The surface covered by the binder was a patch of strands and loops, bordered by a helix, on the UPF0235 protein E7028_03600 from Planctomycetia. The binder was a helical miniprotein of 63 residues. Binding was never measured; all structures and outcomes described here were computed.

Target sequence: MALEKSGNGVILPVKGAPGSKKNEVRDATDGMLKVCCTQIPEKGKANKAILEVLAKSLGLKRSQISLLSGETDSRKKFLVENISVEELQRKIESALE

Starting binder sequence: SFEAFLDRIQDEYWAGSLEGAVRAFERYMRENGAENDPEVLFYYERYASAYREELAREAAENQ

Co-folded model of the target and the binder:
Amino acid sequence: MALEKSGNGVILPVKGAPGSKKNEVRDATDGMLKVCCTQIPEKGKANKAILEVLAKSLGLKRSQISLLSGETDSRKKFLVENISVEELQRKIESALE
Amino acid sequence: SFEAFLDRIQDEYWAGSLEGAVRAFERYMRENGAENDPEVLFYYERYASAYREELAREAAENQ
């Protein structure tokens, strides 16, 4: 997928999928990473649940991930700090299989 | 298909309508005769339970 560099990090487009059967990441059809979580939390807590699945699935620290946009939208952008585009791409590819 | 339906439900949740998601589940089950399908009920109960909790929280906050 096409990732955008932003400073010392990378912007990661995500589609959040709460209420899924398991916590996982999957490839979405329009260049976004689908992030599935089993919880259906209160609206304001869903973004935290998505971030935790993202961190665990890609082997990243929660502290290097923050939400840039899409707080109330399934289509979100996260900033992943202190990582190159190439490294993040590799982690995504590994997690998808 | 049920998978396509679930994708739409997840979008409805993010749009801020947990009630809408629950009502869409109820319509899906009725229209497809799936009121006793264990897999469909598994997902329905999760959304319905979350909606009931949201209502209870909102009622408590308004008192």

Helix 1 of the binder placed Q10, Y13 and W14 around target P18, while helix 3 ran past target K21, I40 and E42. Each trial applied substitutions to the best binder so far, termed the template, and was compared with it.

In trial 1, D7W with D11W appeared to hurt predicted binding. These helix 1 aspartates had formed salt bridges with target K34 and K15, respectively, and D11 had hydrogen bonded to target S74. The variant could not be placed reliably, but bulky, neutral rings would forfeit that charge pairing.

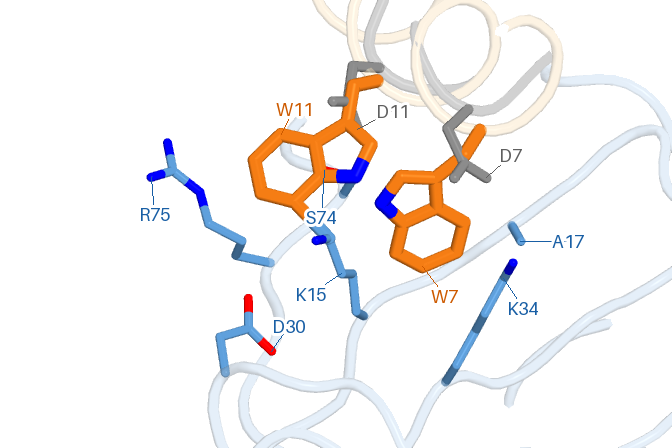
D7W and D11W near target K15, K34 and S74, with old side chains in gray, new ones in orange and target residues in blue. Each close-up shows one of several predicted models, with close polar atoms joined by dashes; only those that persist from model to model count as bonds in the text.

Trial 2 combined Q10L, D11Q, W14F and Y43E, and was modelled as a probably worse binder. Binder Q10 had hydrogen bonded to target P18 and S20, D11 had paired with target K15, W14 had nestled among target G16, P18, A46 and K76, and Y43 had rested against target S20 and K21. Without a dependable model of the complex, no substitution could be singled out.

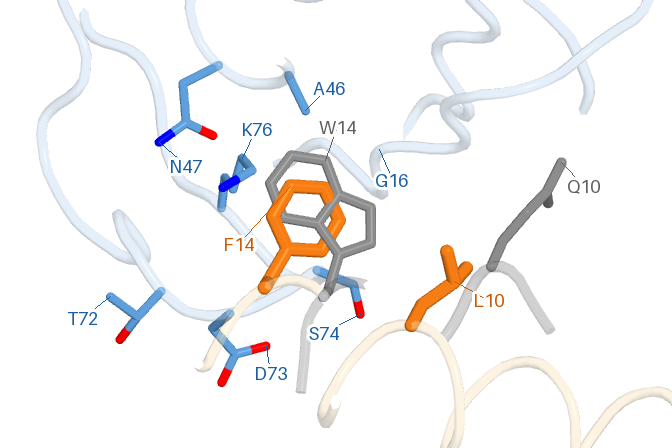
W14F and Q10L, shown with target G16, A46, D73, S74 and K76.

For predicted binding to the target, S17D with Y43Q (trial 3) was harmful. Binder S17, in a loop, had no stable contact, whereas Y43 had lain against target S20 and K21. Loss of the ring was a plausible cause, although the variant's position was uncertain.

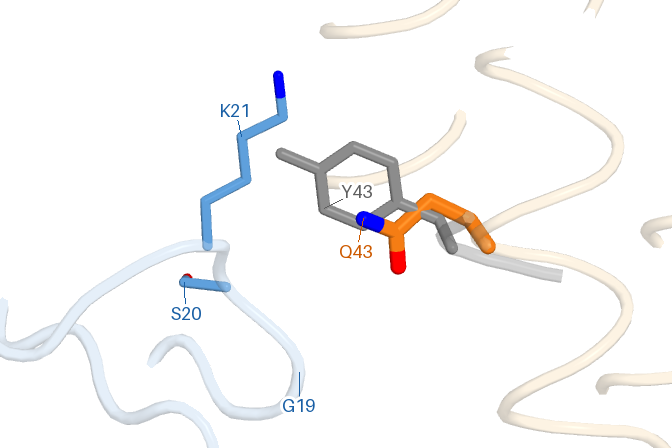
Y43Q beside target G19, S20 and K21.

Trial 4, E39S with Y47M, seemed to weaken computed binding. On helix 3, E39 had formed a salt bridge with target K21, and Y47 had touched target I40 while hydrogen bonding to the target P18 backbone. No clear binding mode emerged, but serine lacks the charge and methionine the hydroxyl used in those polar contacts.

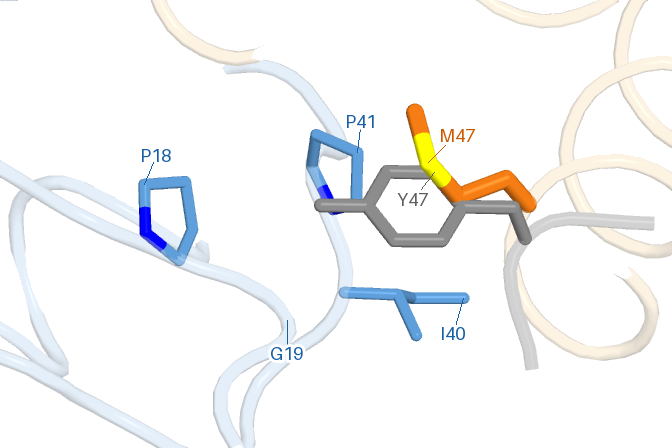
Y47M near target P18 and I40.

R46F alone (trial 5) probably made a worse binder, according to the prediction. The helix 3 arginine had leaned on target T38 and hydrogen bonded to its backbone. A phenylalanine side chain cannot donate such a bond, which may explain the result, though its own contacts were unresolved.

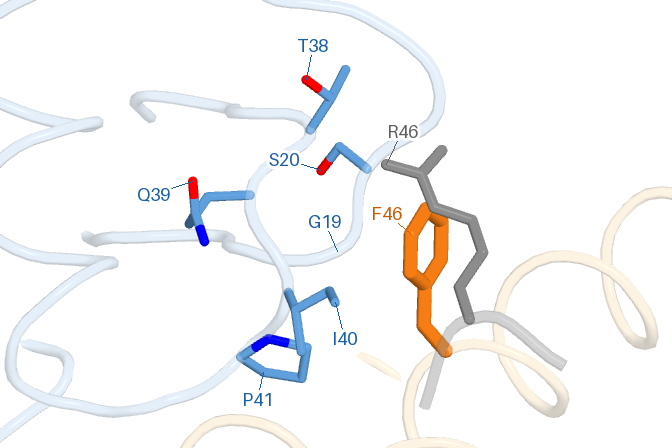
R46F near target S20, T38 and I40.

In trial 6, the combination of Q10H, S17H, L18V and Y47K was detrimental to modelled binding and left the complex poorly defined. Binder S17 and L18 had made little or no contact, while Q10 and Y47 had both hydrogen bonded to the target P18 backbone, making the latter pair the likelier source of the loss.

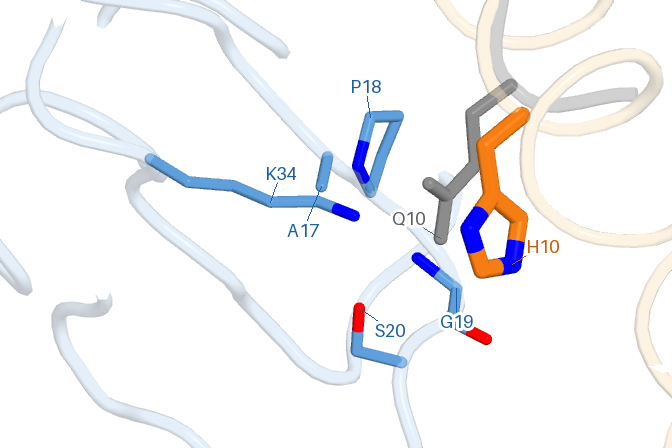
Q10H, overlaid on the template's pose, near target A17, P18 and S20.

R57H (trial 7) appeared neutral for predicted binding, and the starting design remained the template. The arginine, late in helix 3, had formed a salt bridge with target E42. A mostly uncharged histidine did about as well, suggesting that this bridge contributed little, although the variant was not placed with certainty.

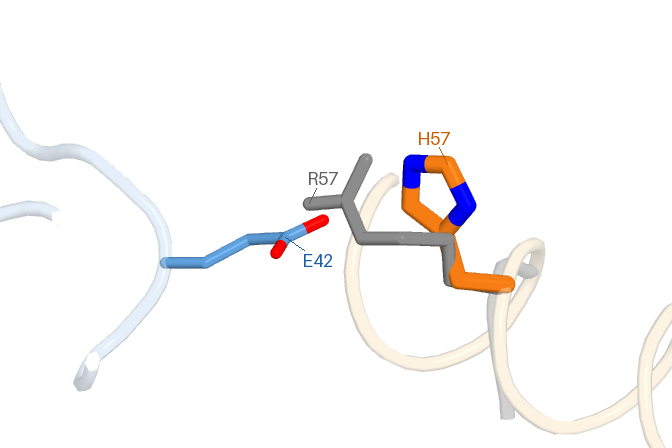
R57H, overlaid on the template's pose, beside target E42.

Y47W (trial 8) was predicted to give a far better binder and became the template. The tyrosine's hydrogen bond to the target P18 backbone disappeared, and the tryptophan packed against both target P18 and I40. The larger ring presumably covered these nonpolar side chains more fully. The gain came despite binder E39 losing its salt bridge to target K21, and binder Y43 its contact with target S20.

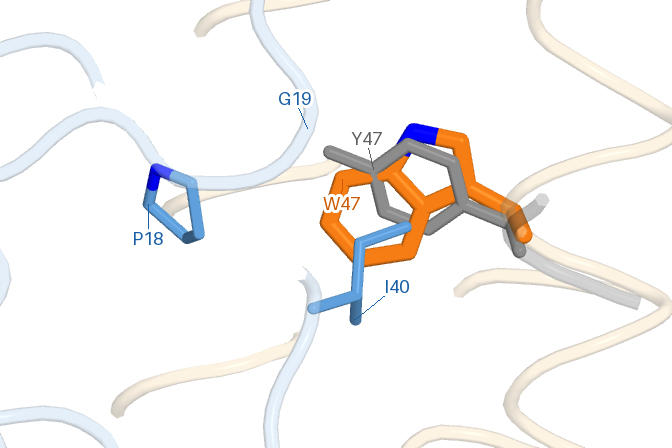
Y47W with target P18, G19 and I40.

For computed binding, A24E with S49R (trial 9) was beneficial, and both were carried forward. Neither position, on helices 2 and 3 respectively, touched the target consistently before or after, so direct contacts did not explain the improvement.

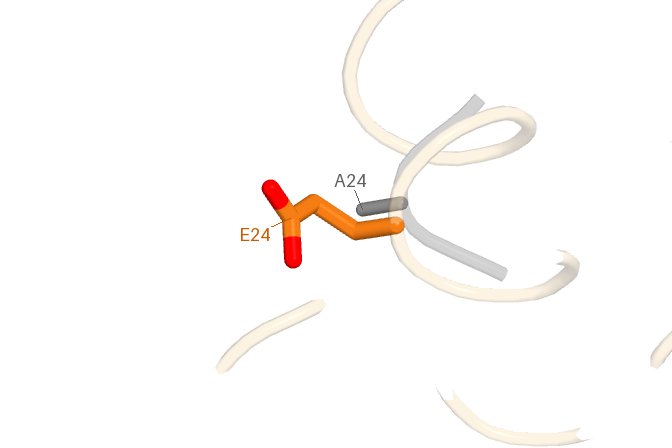
A24E, with no target residue near enough to be drawn.

Trial 10, comprising D7N, A15V, E39D and A50L, seemed to hurt predicted binding severely. In the template, D7 paired with target K15 and K34, A15 grazed target T72, E39 again reached target K21, and A50 sat against target I40. Lost charge, a shorter acidic side chain or crowding at target I40 could each have contributed, but there was no trustworthy structure to distinguish them.

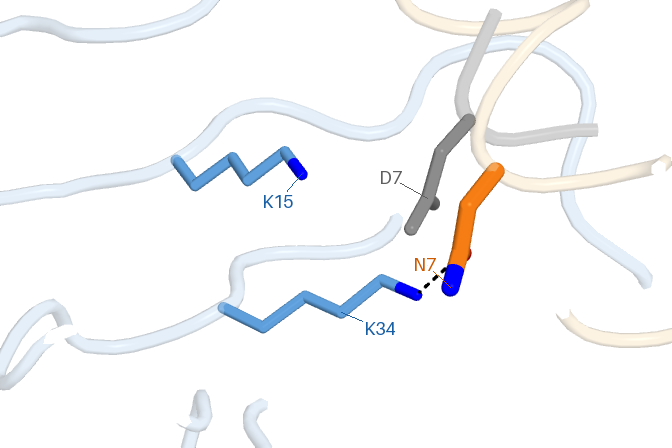
D7N near target K15 and K34.

Y43Q on its own (trial 11) was modelled as a far worse binder. The tyrosine had packed against target K21, whereas glutamine only brushed target G19 and K21. Binder F42 also lost target K21, and binder D7 its bridge to target K15, although binder Q10 gained a hydrogen bond to target S20. A broad ring probably suited the lysine's hydrocarbon stem better than a polar amide did.

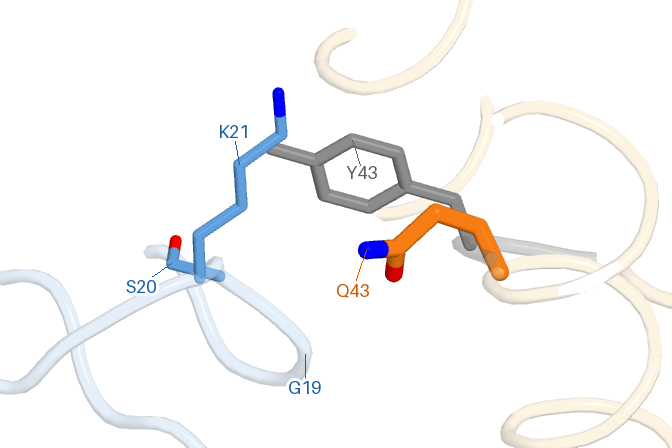
Y43Q with the target loop residues G19, S20 and K21.

The more conservative Y43F (trial 12) was harmful to predicted binding. Phenylalanine kept the packing against target K21 and added target S20, so the contacts did not account for the decline. The tyrosine hydroxyl apparently mattered, despite having no identified partner.

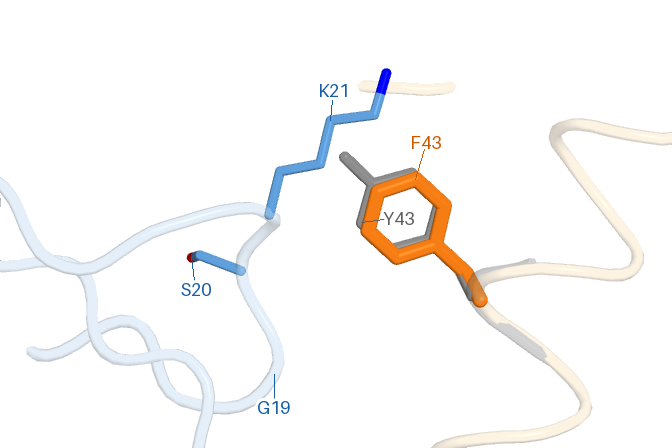
Y43F beside target G19, S20 and K21.

In trial 13, F42M appeared to reduce computed binding. The helix 3 phenylalanine had rested on target K21, while methionine made no persistent contact. A rigid ring may have held against this lysine more readily than a flexible chain.

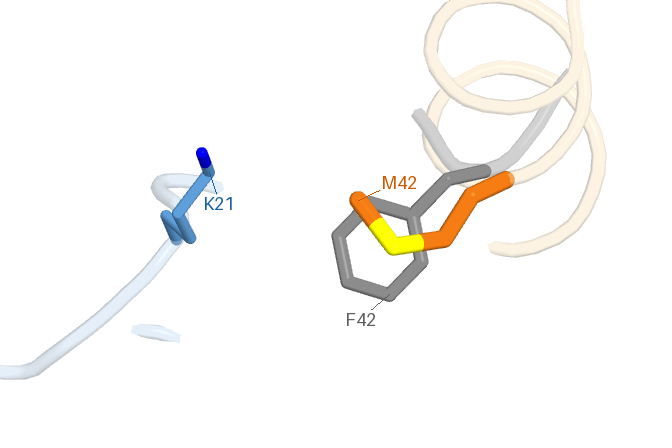
F42M beside target K21.

Trial 14 introduced G16E, Y43D, R46H and A50F, yielding what was expected to be a much worse binder, with no reliable placement. The binder G16 backbone had hydrogen bonded to target K43, and binder R46 to the backbone of target S20 and T38. Besides altering these positions, the set removed a ring from target K21 and added bulk at target I40; the effects could not be separated.

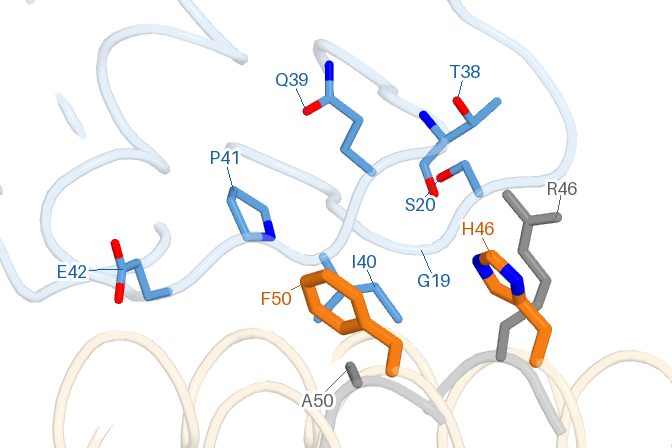
R46H and A50F, overlaid on the template's pose, near target S20, T38 and I40.

For modelled binding, the helix 1 set E3Q, Q10L, D11E and Y13M (trial 15) was very harmful. Binder E3 had paired with target R26, and binder Q10, D11 and Y13 had hydrogen bonded to target P18, S74 and P41, respectively. Y13 had also packed among target P18, I40, K43 and A46. The new arrangement was uncertain, but leucine and methionine side chains could not have replaced the bonds to the target backbone.

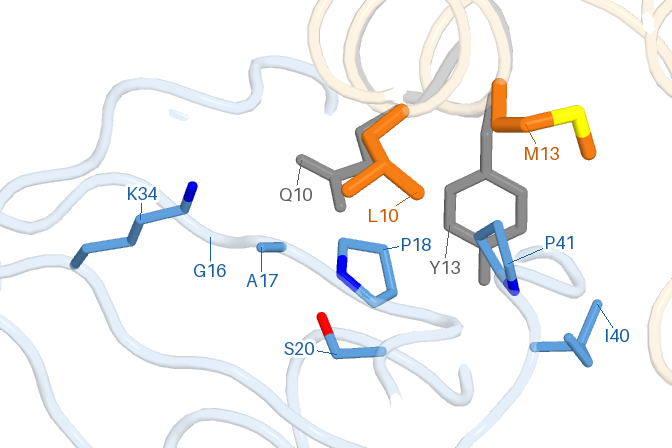
Q10L and Y13M near target A17, P18, I40 and P41.

Y43N (trial 16) seemed to weaken predicted binding greatly. Asparagine kept no stable hold on target K21 or any other target residue. Binder F42 also lost that lysine, and the bridges from binder E3 and D7 to target R26 and K15 disappeared, while binder R46 gained a bond to the target G19 backbone. As with glutamine, removing the ring apparently unsettled the wider interface.

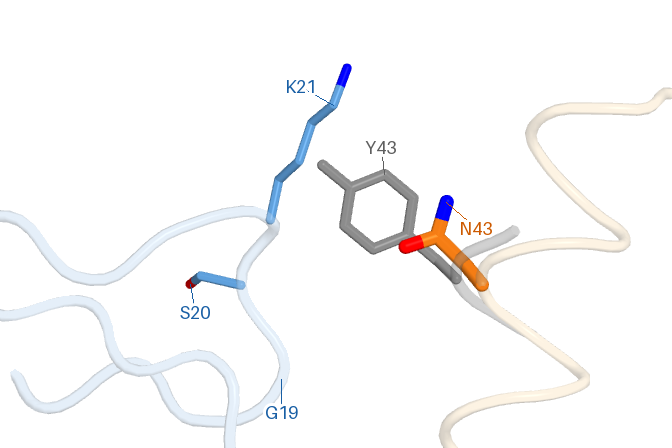
Y43N beside target G19, S20 and K21.

Trial 17 combined Q10R, W14F, F42Y and E45R, was predicted to give a better binder, and was adopted. Binder R10 kept the glutamine's contacts with target A17 and P18 and added a hydrogen bond to target S20, despite lying near the like-charged target K34. F14 occupied the tryptophan's site but lost the hydrogen bond to target G16 and the contacts with target N47 and I50. Binder Y42 still packed against target K21, and position 45 remained without a steady contact. Elsewhere, binder D7 gained packing against target K15, and binder D11 came close to the similarly acidic target D73. No single substitution could be credited, and W14F had also been part of the unfavorable set in trial 2.

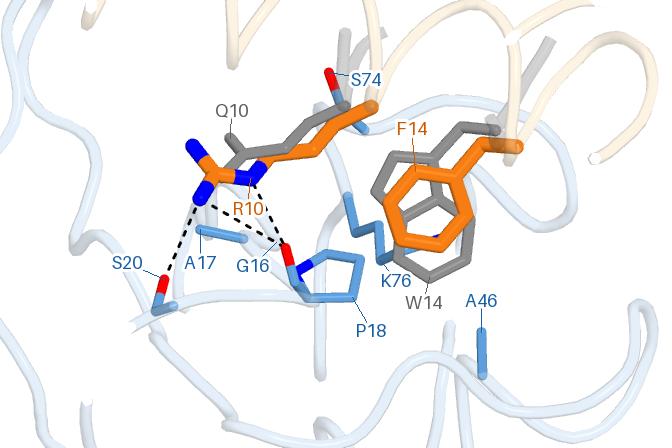
W14F and Q10R near target G16, P18, S20, A46 and K76.

This design was the best overall. It carried Q10R, W14F, A24E, F42Y, E45R, Y47W and S49R, had a confidently modelled interface, and was predicted to bind far better than the starting design.

Final binder sequence: SFEAFLDRIRDEYFAGSLEGAVREFERYMRENGAENDPEVLYYYRRWARAYREELAREAAENQ

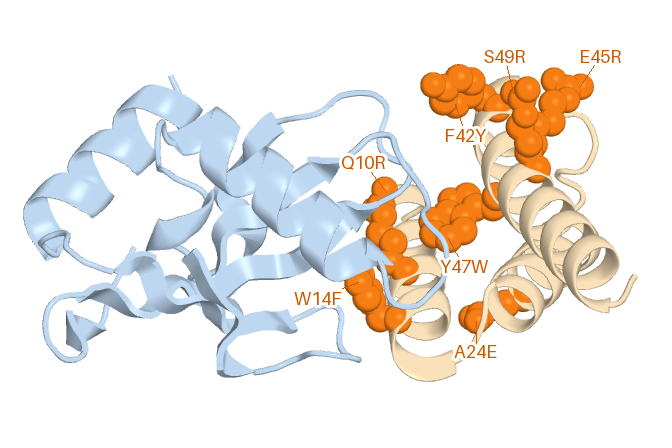
The final complex, with the target in pale blue, the binder in pale orange and side chains that differ from the start as orange spheres.

Overall, the predictions favored aromatic cover for target P18, I40 and A46, supplied by binder Y13, F14 and W47, with the clearest evidence for tryptophan at 47. Target K21 was best served by rings at binder positions 42 and 43, specifically tyrosine at 43. Around this core, the favored design had acidic residues at 3, 7 and 39 facing target lysines, and arginines at 10 and 46 donating hydrogen bonds to the target backbone. Single substitutions argued most strongly against amides at 43, and also against phenylalanine at 43 or 46 and methionine at 42. Removing the charge at 7, replacing D11, Y13 or G16, and enlarging A50 on the binder were disfavored only in combinations, and so warranted more tentative avoidance.